The target is the heme NO-binding domain-containing protein from Roseomonas gilardii.

Target sequence: MIGLIQSVLVDLLHEKGGETLLRDTLVLANLPPDTRFRIDRNYADGEFEHLLEAAIATTGLSRPALIEAYATAFLERAKTLFPGFFSLPGGARGFLRRQAAIHVSIAAGLRSPEERRDVKDKFHIEDGERGDLVVSYQSPSQLCDLYQALAHGAAREFGETLTLTELRCQHRDGGSGCVFRLSFPMMATAHE

Starting binder sequence: SRQEERILEIAEEILERLPEMELEDAADLFFESIDELEIDKSNEDLKDIALAALIHIIGVGFLRGLGEEGERIAERLVDEFFRRYN

Computed backbone of the complex, before any changes:
């Protein structure tokens, strides 16, 4: 998992409760209280899950509430660092269609070829019917709800909505990933 | 910070010119511009922002269709970043 992902959670914790909340959360996650996540490194997915669970415990937020706050913070950070990715054509659909290529571009900033390869191909994205997207997210972590929050957040960044249908539930169906259909409802134009 | 904002602005200014230059030339301009800021190489936060800014240039250039070699070029330019600032 790219260190940018963890660094957003660290920043969110600091914003919510300062150094005390951040330090207590890191310690609860069995991490040094001065831990810094670096953009040039890849980290174990289990480590992020541990940090997320620790953050639930220290903030008192429900998992859905924390995931939503995280998705908002992540998209704000991404717009600050990479505004050009949001200026490419195609609105929310175009942005989400490019997610695999964007992920590869960010992975190029990792220190080693091994780390770059480990991040490559976590997303597989195909065109579906009527402009839909079919997204496969492969992760040993159970972070399908994070992807859903980020996808909805991305649509909001373009002033759009999306419908997300779970085609494969990792919880019910087993396996190591999730499959979603993303539908981009255009404003239905009443006959003028 | 002011230096963080300036680093991010440099990347955006270069991206406005990128259709008119090769990606490698855009990266060289970025490195020259960063060197002029004389950032403290022990400041890991500024180095992280500078790396993110380089990734921004590379990523947008790649997505605008600067070629299939984009991944190899990206890795080479990132390796050059680490040689300069580590």
């Amino acid at each position: 998992m790219i260190g940018l992902i963890q660094s957003v959670l660290v920043d969110l914790l600091h914003e919510k409760g300062g150094e005390t909340l951040l330090r207590d959360t890191l310690v609860l996650a069995n991490l040094p209280p001065d831990t810094r996540f670096r953009i040039d490194r890849n980290y174990a997915d289990g480590e992020f899950e541990h940090l997320l669970e620790a953050a639930i415990a220290t903030t008192g937020l429900s998992r859905p509430a924390l995931i939503e706050a995280y998705a908002t913070a992540f998209l704000e950070r991404a717009k600050t660092l990479f505004p050009g990715f949001f200026s490419l054509p195609g609105g929310a659909r175009g942005f989400l269609r490019r997610q695999a290529a964007i992920h590869v571009s960010i992975a190029a900033g990792l220190r080693s070829p091994e780390e770059r390869r480990d991040v490559k191909d976590k997303f597989h994205i195909e065109d579906g019917e009527r402009g839909d997207l079919v997204v496969s997210y492969q992760s040993p972590s159970q972070l399908c709800d994070l992807y859903q929050a980020l996808a909805h957040g991305a649509a909001r960044e373009f002033g759009e909505t999306l419908t997300l249908t779970e085609l494969r539930c990792q919880h019910r169906d087993g396996g190591s990933g999730c499959v979603f259909r993303l539908s981009f409802p255009m404003m239905a134009t009443a006959h003028e | 910070s002011r230096q963080e904002e300036r680093i991010l602005e440099i990347a955006e200014e270069i991206l406005e010119r990128l259709p008119e230059m090769e990606l490698e030339d855009a990266a060289d301009l970025f490195f020259e511009s960063i060197d002029e800021l004389e950032i403290d190489k022990s400041n890991e936060d500024l180095k992280d922002i500078a790396l993110a800014a380089l990734i921004h240039i590379i990523g947008v250039g790649f997505l605008r269709g600067l070629g299939e070699e984009g991944e190899r070029i990206a890795e080479r330019l990132v390796d050059e970043f680490f040689r300069r600032y580590n």

All structures and binding changes here are computed from modelled interfaces, and none is measured.

## Round 1: positions 49, 51 and 52

The binder substitutions I49G, L51V and A52R are together strongly disfavored by the calculation. All lie in helix 3. L51 packs against I39 and D40 in a target loop, whereas the shorter valine only grazes I39 and G109. R52 keeps alanine's contacts with target L81 and F82 and adds I39, while G49 gives up a faint touch on R77 and L81. Thinner packing and a helix-weakening glycine are plausible costs. The starting design remains the parent sequence.

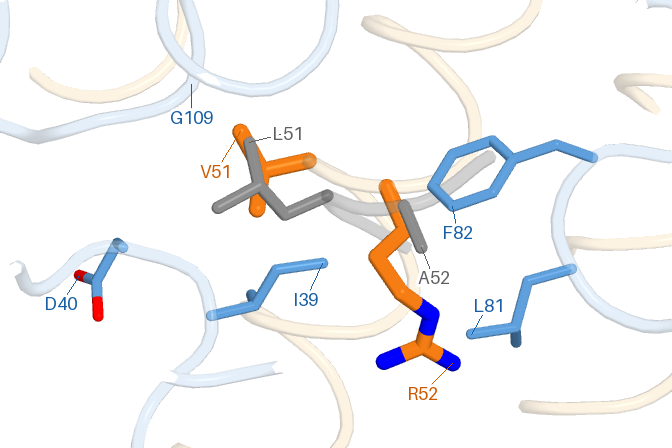
Binder A52R and L51V near target I39, D40, L81, F82 and G109, with old side chains gray, new ones orange and target residues blue. Throughout, dashed lines are the polar contacts of just the one model drawn; the text follows the consensus of the predictions, so the two can differ.

## Round 2: positions 52 and 79

The calculation is indifferent to A52R with D79N, so neither is kept. R52 lies against target I39 and L81 but comes close to the like charge of R77. On helix 4, N79 turns the salt bridge with target R116 into a hydrogen bond. Arginine can evidently be accommodated at 52, which suggests that the previous loss involves its companions.

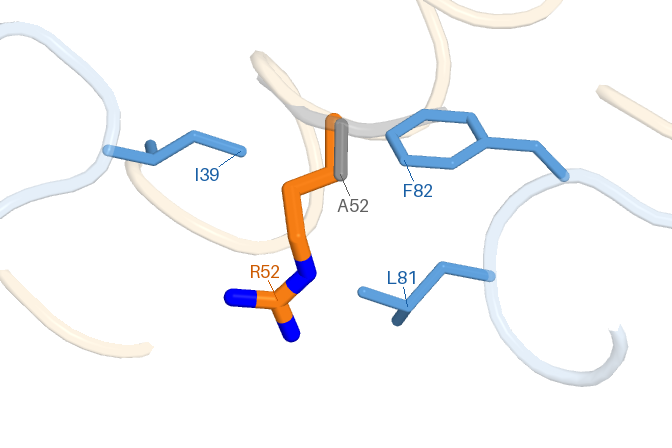
Binder A52R beside target I39, L81 and F82.

## Round 3: positions 8, 49 and 75

L8T, I49V and E75D leave the calculated ranking about level, and the parent sequence stands. T8, in helix 1, loses leucine's packing on target L81, and V49 makes no lasting contact. D75 forms a salt bridge with target R116, where glutamate simply packs. The gain and losses may cancel, or each may matter little.

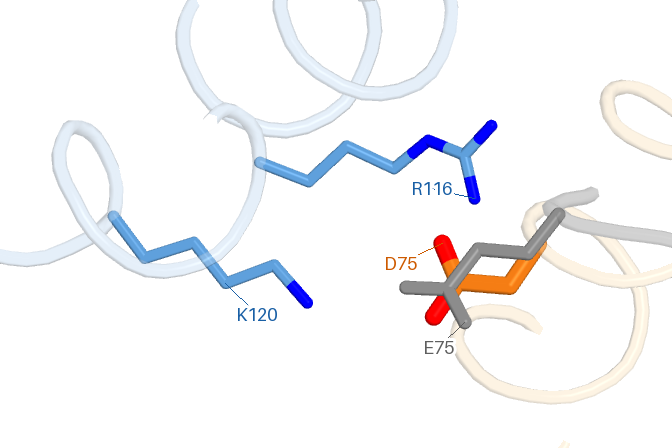
Binder E75D with target R116 and K120.

## Round 4: positions 52, 56 and 75

The combination of A52I, H56I and E75D is heavily disfavored by the calculation and is dropped. No reliable bound arrangement emerges, so the new contacts cannot be read. In the parent sequence, H56 rests on target F82, P83 and G84 and hydrogen-bonds to the G84 backbone, which an isoleucine side chain cannot do. Since E75D is tolerated in round 3, suspicion falls on the two isoleucines.

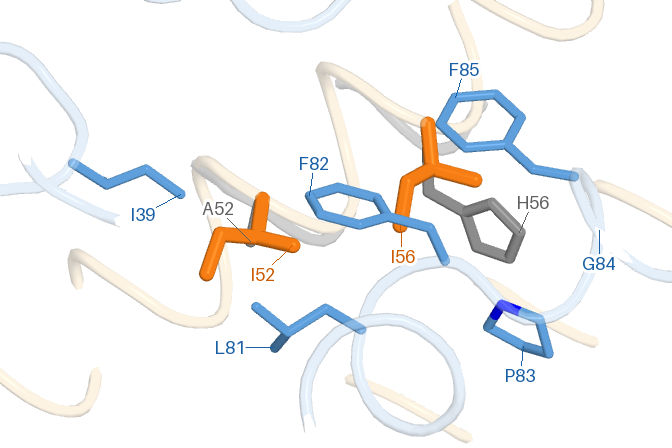
Binder H56I and A52I, laid onto the parent pose, with target I39, L81 and F82 through F85.

## Round 5: positions 48 and 56

The calculation disfavors D48E with H56S, and both are discarded. E48 retains the salt bridge to target R38 and adds a hydrogen bond to the I39 backbone, though it still sits near the negative D40. S56 touches only target F82, losing the G84 hydrogen bond. Serine may be too short to reach that backbone.

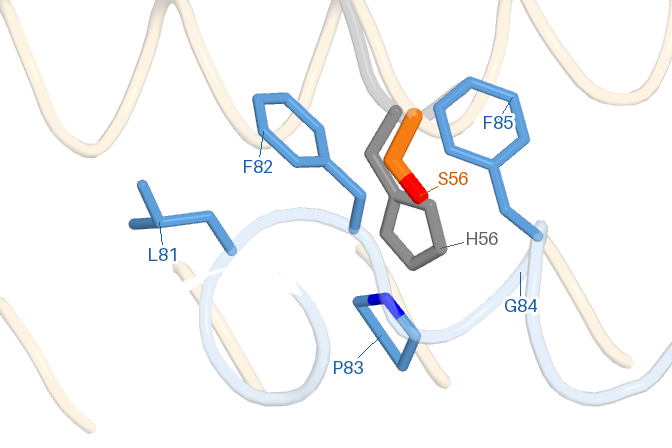
Binder H56S next to target L81, F82, P83, G84 and F85.

## Round 6: positions 53, 56 and 82

A53S, H56D and F82Y are favored by the calculation and enter the parent sequence. D56 keeps histidine's packing and hydrogen-bonds to the backbone of both target G84 and F85, as suits a carboxylate facing exposed backbone NH groups. Binder Y82, on helix 4, still lies against target R111, and its hydroxyl allows hydrogen bonds to D40 and the G109 backbone. S53 only brushes target L81. The added hydrogen bonds are a likely source of the gain, but no substitution is tested alone.

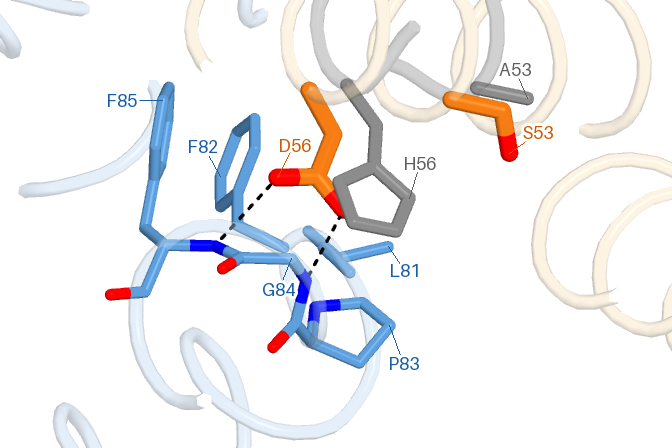
Binder H56D and A53S facing target L81, F82, P83, G84 and F85.

## Round 7: positions 56, 62 and 66

With D56E, F62L and L66V, the calculation shows no real preference, and the parent sequence is retained. E56 packs along target F82 through F85 and keeps the hydrogen bond to G84, though not to F85. L62, like phenylalanine, hardly meets target V104, while V66 gains contact with A101. A longer acid thus appears acceptable at 56.

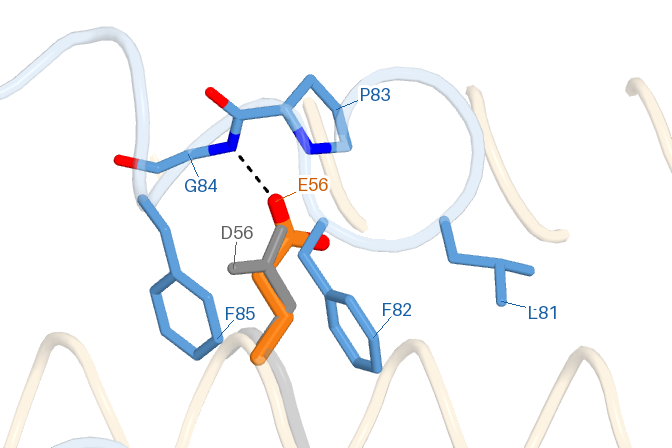
Binder D56E alongside target L81, F82, P83, G84 and F85.

## Round 8: positions 44, 56 and 71

E44P, D56L and E71I are strongly disfavored by the calculation and go no further. The model finds no convincing placement for this binder. The substitutions remove the acids that pair E44 with target R38, D56 with the G84 and F85 backbone, and E71 with K120. Any of these losses could matter, as could proline's effect on helix 3.

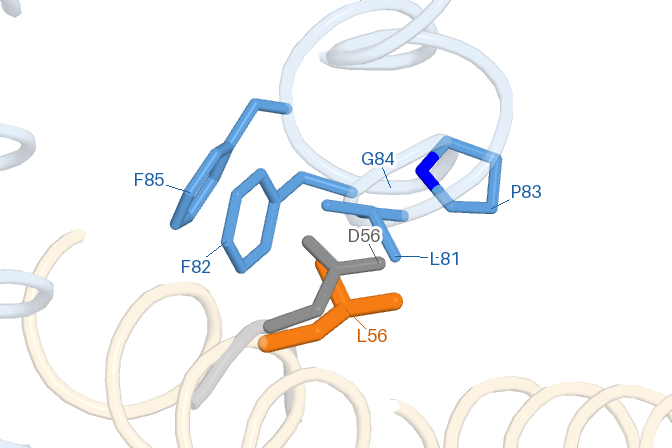
Binder D56L with target L81, F82, P83, G84 and F85.

## Round 9: positions 51 and 56

The calculation disfavors L51F with D56G by a wide margin, leaving the parent sequence unchanged. F51 contacts target D40 and G109 but no longer I39. G56 loses the backbone hydrogen bonds and scarcely touches target F82 and F85. Binder Y82 also loses its bond to G109, so the cost may be spread across both ends of the interface.

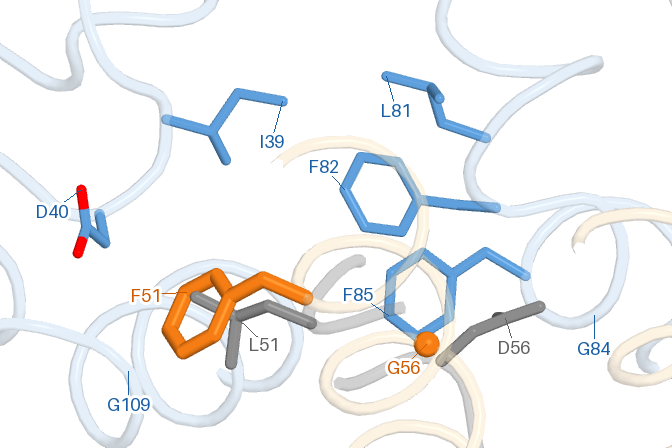
Binder D56G and L51F among target I39, D40, L81, F82, G84, F85 and G109.

## Round 10: positions 22 and 64

E22S with R64Q is favored by the calculation, and both are carried forward. Loop position 22 has no stable target contact before or after. Unlike arginine, Q64 packs against target L88, and nearby binder V60 gains contact with F85 and L88, although backbone hydrogen bonds to S105 disappear. Better coverage of this hydrophobic patch may account for the gain.

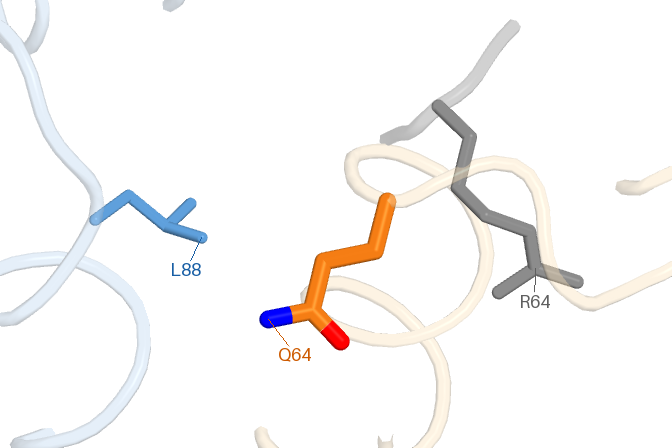
Binder R64Q beside target L88.

## Round 11: positions 52 and 63

A52P and L63E come out roughly neutral in the calculation and are not adopted. P52 preserves packing on target L81 and F82 and adds I39. E63 stays against target L88 and R98 but leaves F85, with no salt bridge to R98 appearing. The contacts do not explain why a helical proline and the loss of a leucine are tolerated.

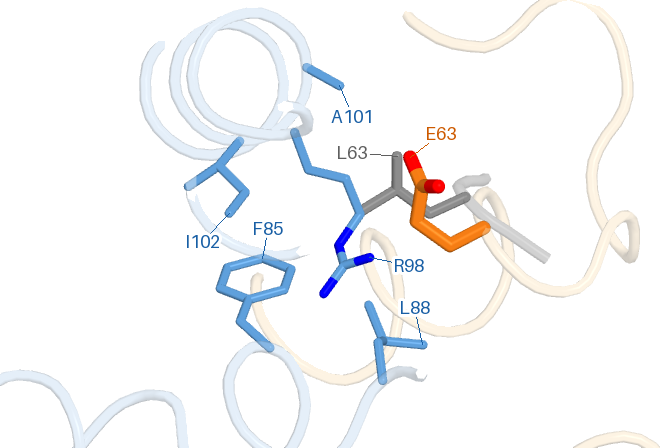
Binder L63E near target F85, L88, R98, A101 and I102.

## Round 12: positions 52 and 63

A52M plus L63F is disfavored by the calculation, so the parent sequence holds. M52 adds target I39 to alanine's contacts, and F63 trades F85 for A101 and I102. Meanwhile binder V60 loses target F85, and Q64 loses L88. The added bulk may displace neighbors, but similar contact changes are tolerated in round 11, so the cause is uncertain.

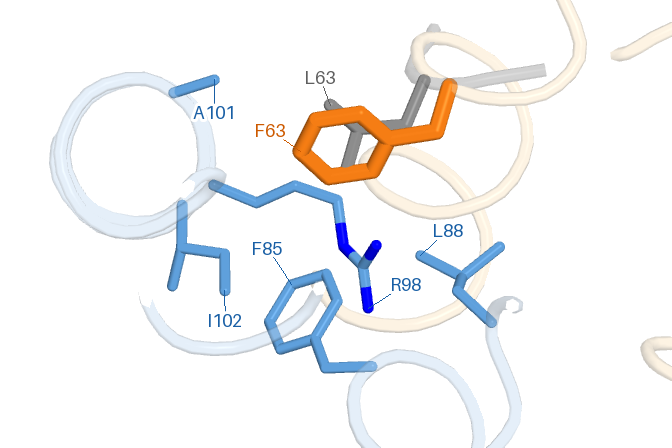
Binder L63F near target F85, L88, R98, A101 and I102.

## Round 13: positions 44, 51 and 56

The calculation strongly disfavors E44D, L51Y and D56Y, and none is retained. D44 forms salt bridges with target R36 and R38, and Y51 adds a hydrogen bond to the G109 backbone. Y56 bonds to G84 but not F85. However, binder I55 loses its packing on target F82, and helix 1 loses contact with P83 and G84. The large rings may prevent close seating despite their own contacts.

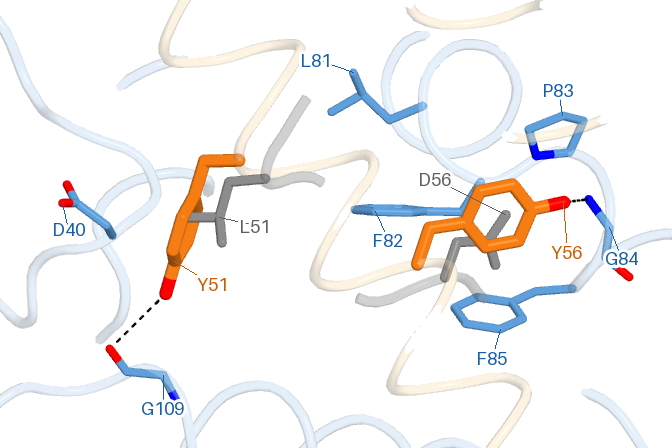
Binder D56Y and L51Y with target D40, L81, F82 through F85, and G109.

## Round 14: positions 12, 61 and 62

E12Q, G61A and F62E are favored by the calculation and join the parent sequence. Q12 touches target P83 more lightly than glutamate does, A61 makes no persistent contact, and E62 just grazes S105. These contacts do not explain the gain. Alanine may steady helix 3 better than glycine, and glutamate may suit position 62 if it is exposed.

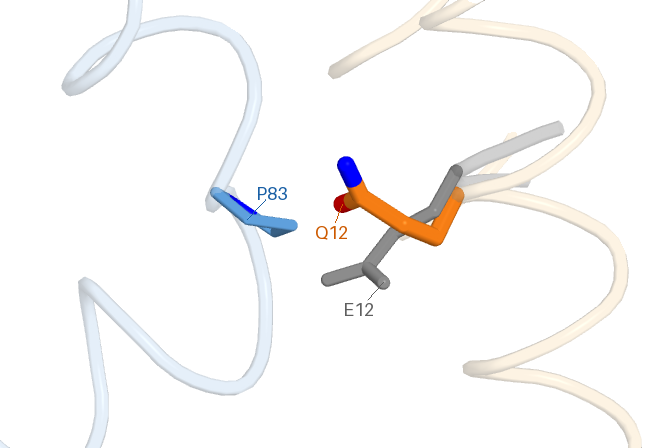
Binder E12Q next to target P83.

## Round 15: positions 8, 12 and 45

L8K, Q12N and D45P are neither favored nor disfavored by the calculation, and are left out. Positions 8 and 12 remain marginal contacts with target T80 and P83. P45 loses the salt bridge to target R36, which therefore seems dispensable here.

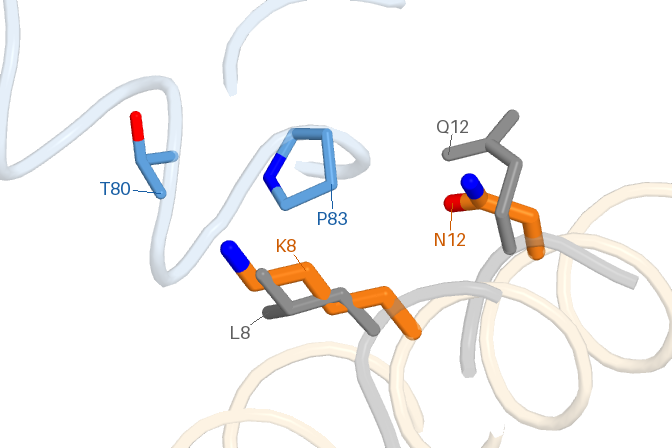
Binder L8K and Q12N near target T80 and P83.

## The resulting design

The best design is the parent sequence from round 14, carrying E12Q, E22S, A53S, H56D, G61A, F62E, R64Q and F82Y. The calculation strongly favors it over the start and predicts its interface with confidence.

Final binder sequence: SRQEERILEIAQEILERLPEMSLEDAADLFFESIDELEIDKSNEDLKDIALASLIDIIGVAELQGLGEEGERIAERLVDEFYRRYN

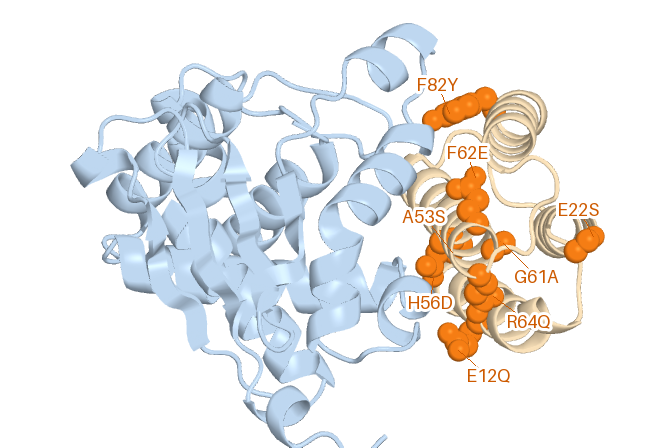
The whole final complex, with the target pale blue, the binder pale orange and side chains that differ from the start as orange spheres.

## What the predictions favor

The predictions favor an interface carried by binder helix 3, with modest nonpolar side chains: L51 on target I39 and D40, A52 on L81 and F82, I55 on F82, I106 and G109, and V60 and L63 on F85 and L88. Within this surface, position 56 is best served by an acid that hydrogen-bonds to the target backbone at G84 and F85. Aspartate is in the best design, and glutamate appears tolerated.

Around the edge, binder acids at 44 and 48 meet target R38, and those at 75 and 79 meet R116, though individual salt bridges can be expendable. Tyrosine at binder 82 combines packing on R111 with a hydrogen bond to the G109 backbone.

The predictions argue against nonpolar, tiny or tyrosine replacements at 56, against valine or aromatics at 51, and against enlarging 52 and 63 together. Each of these warnings rests on substitutions made in combination, so it is firmer as a pattern than for any single residue.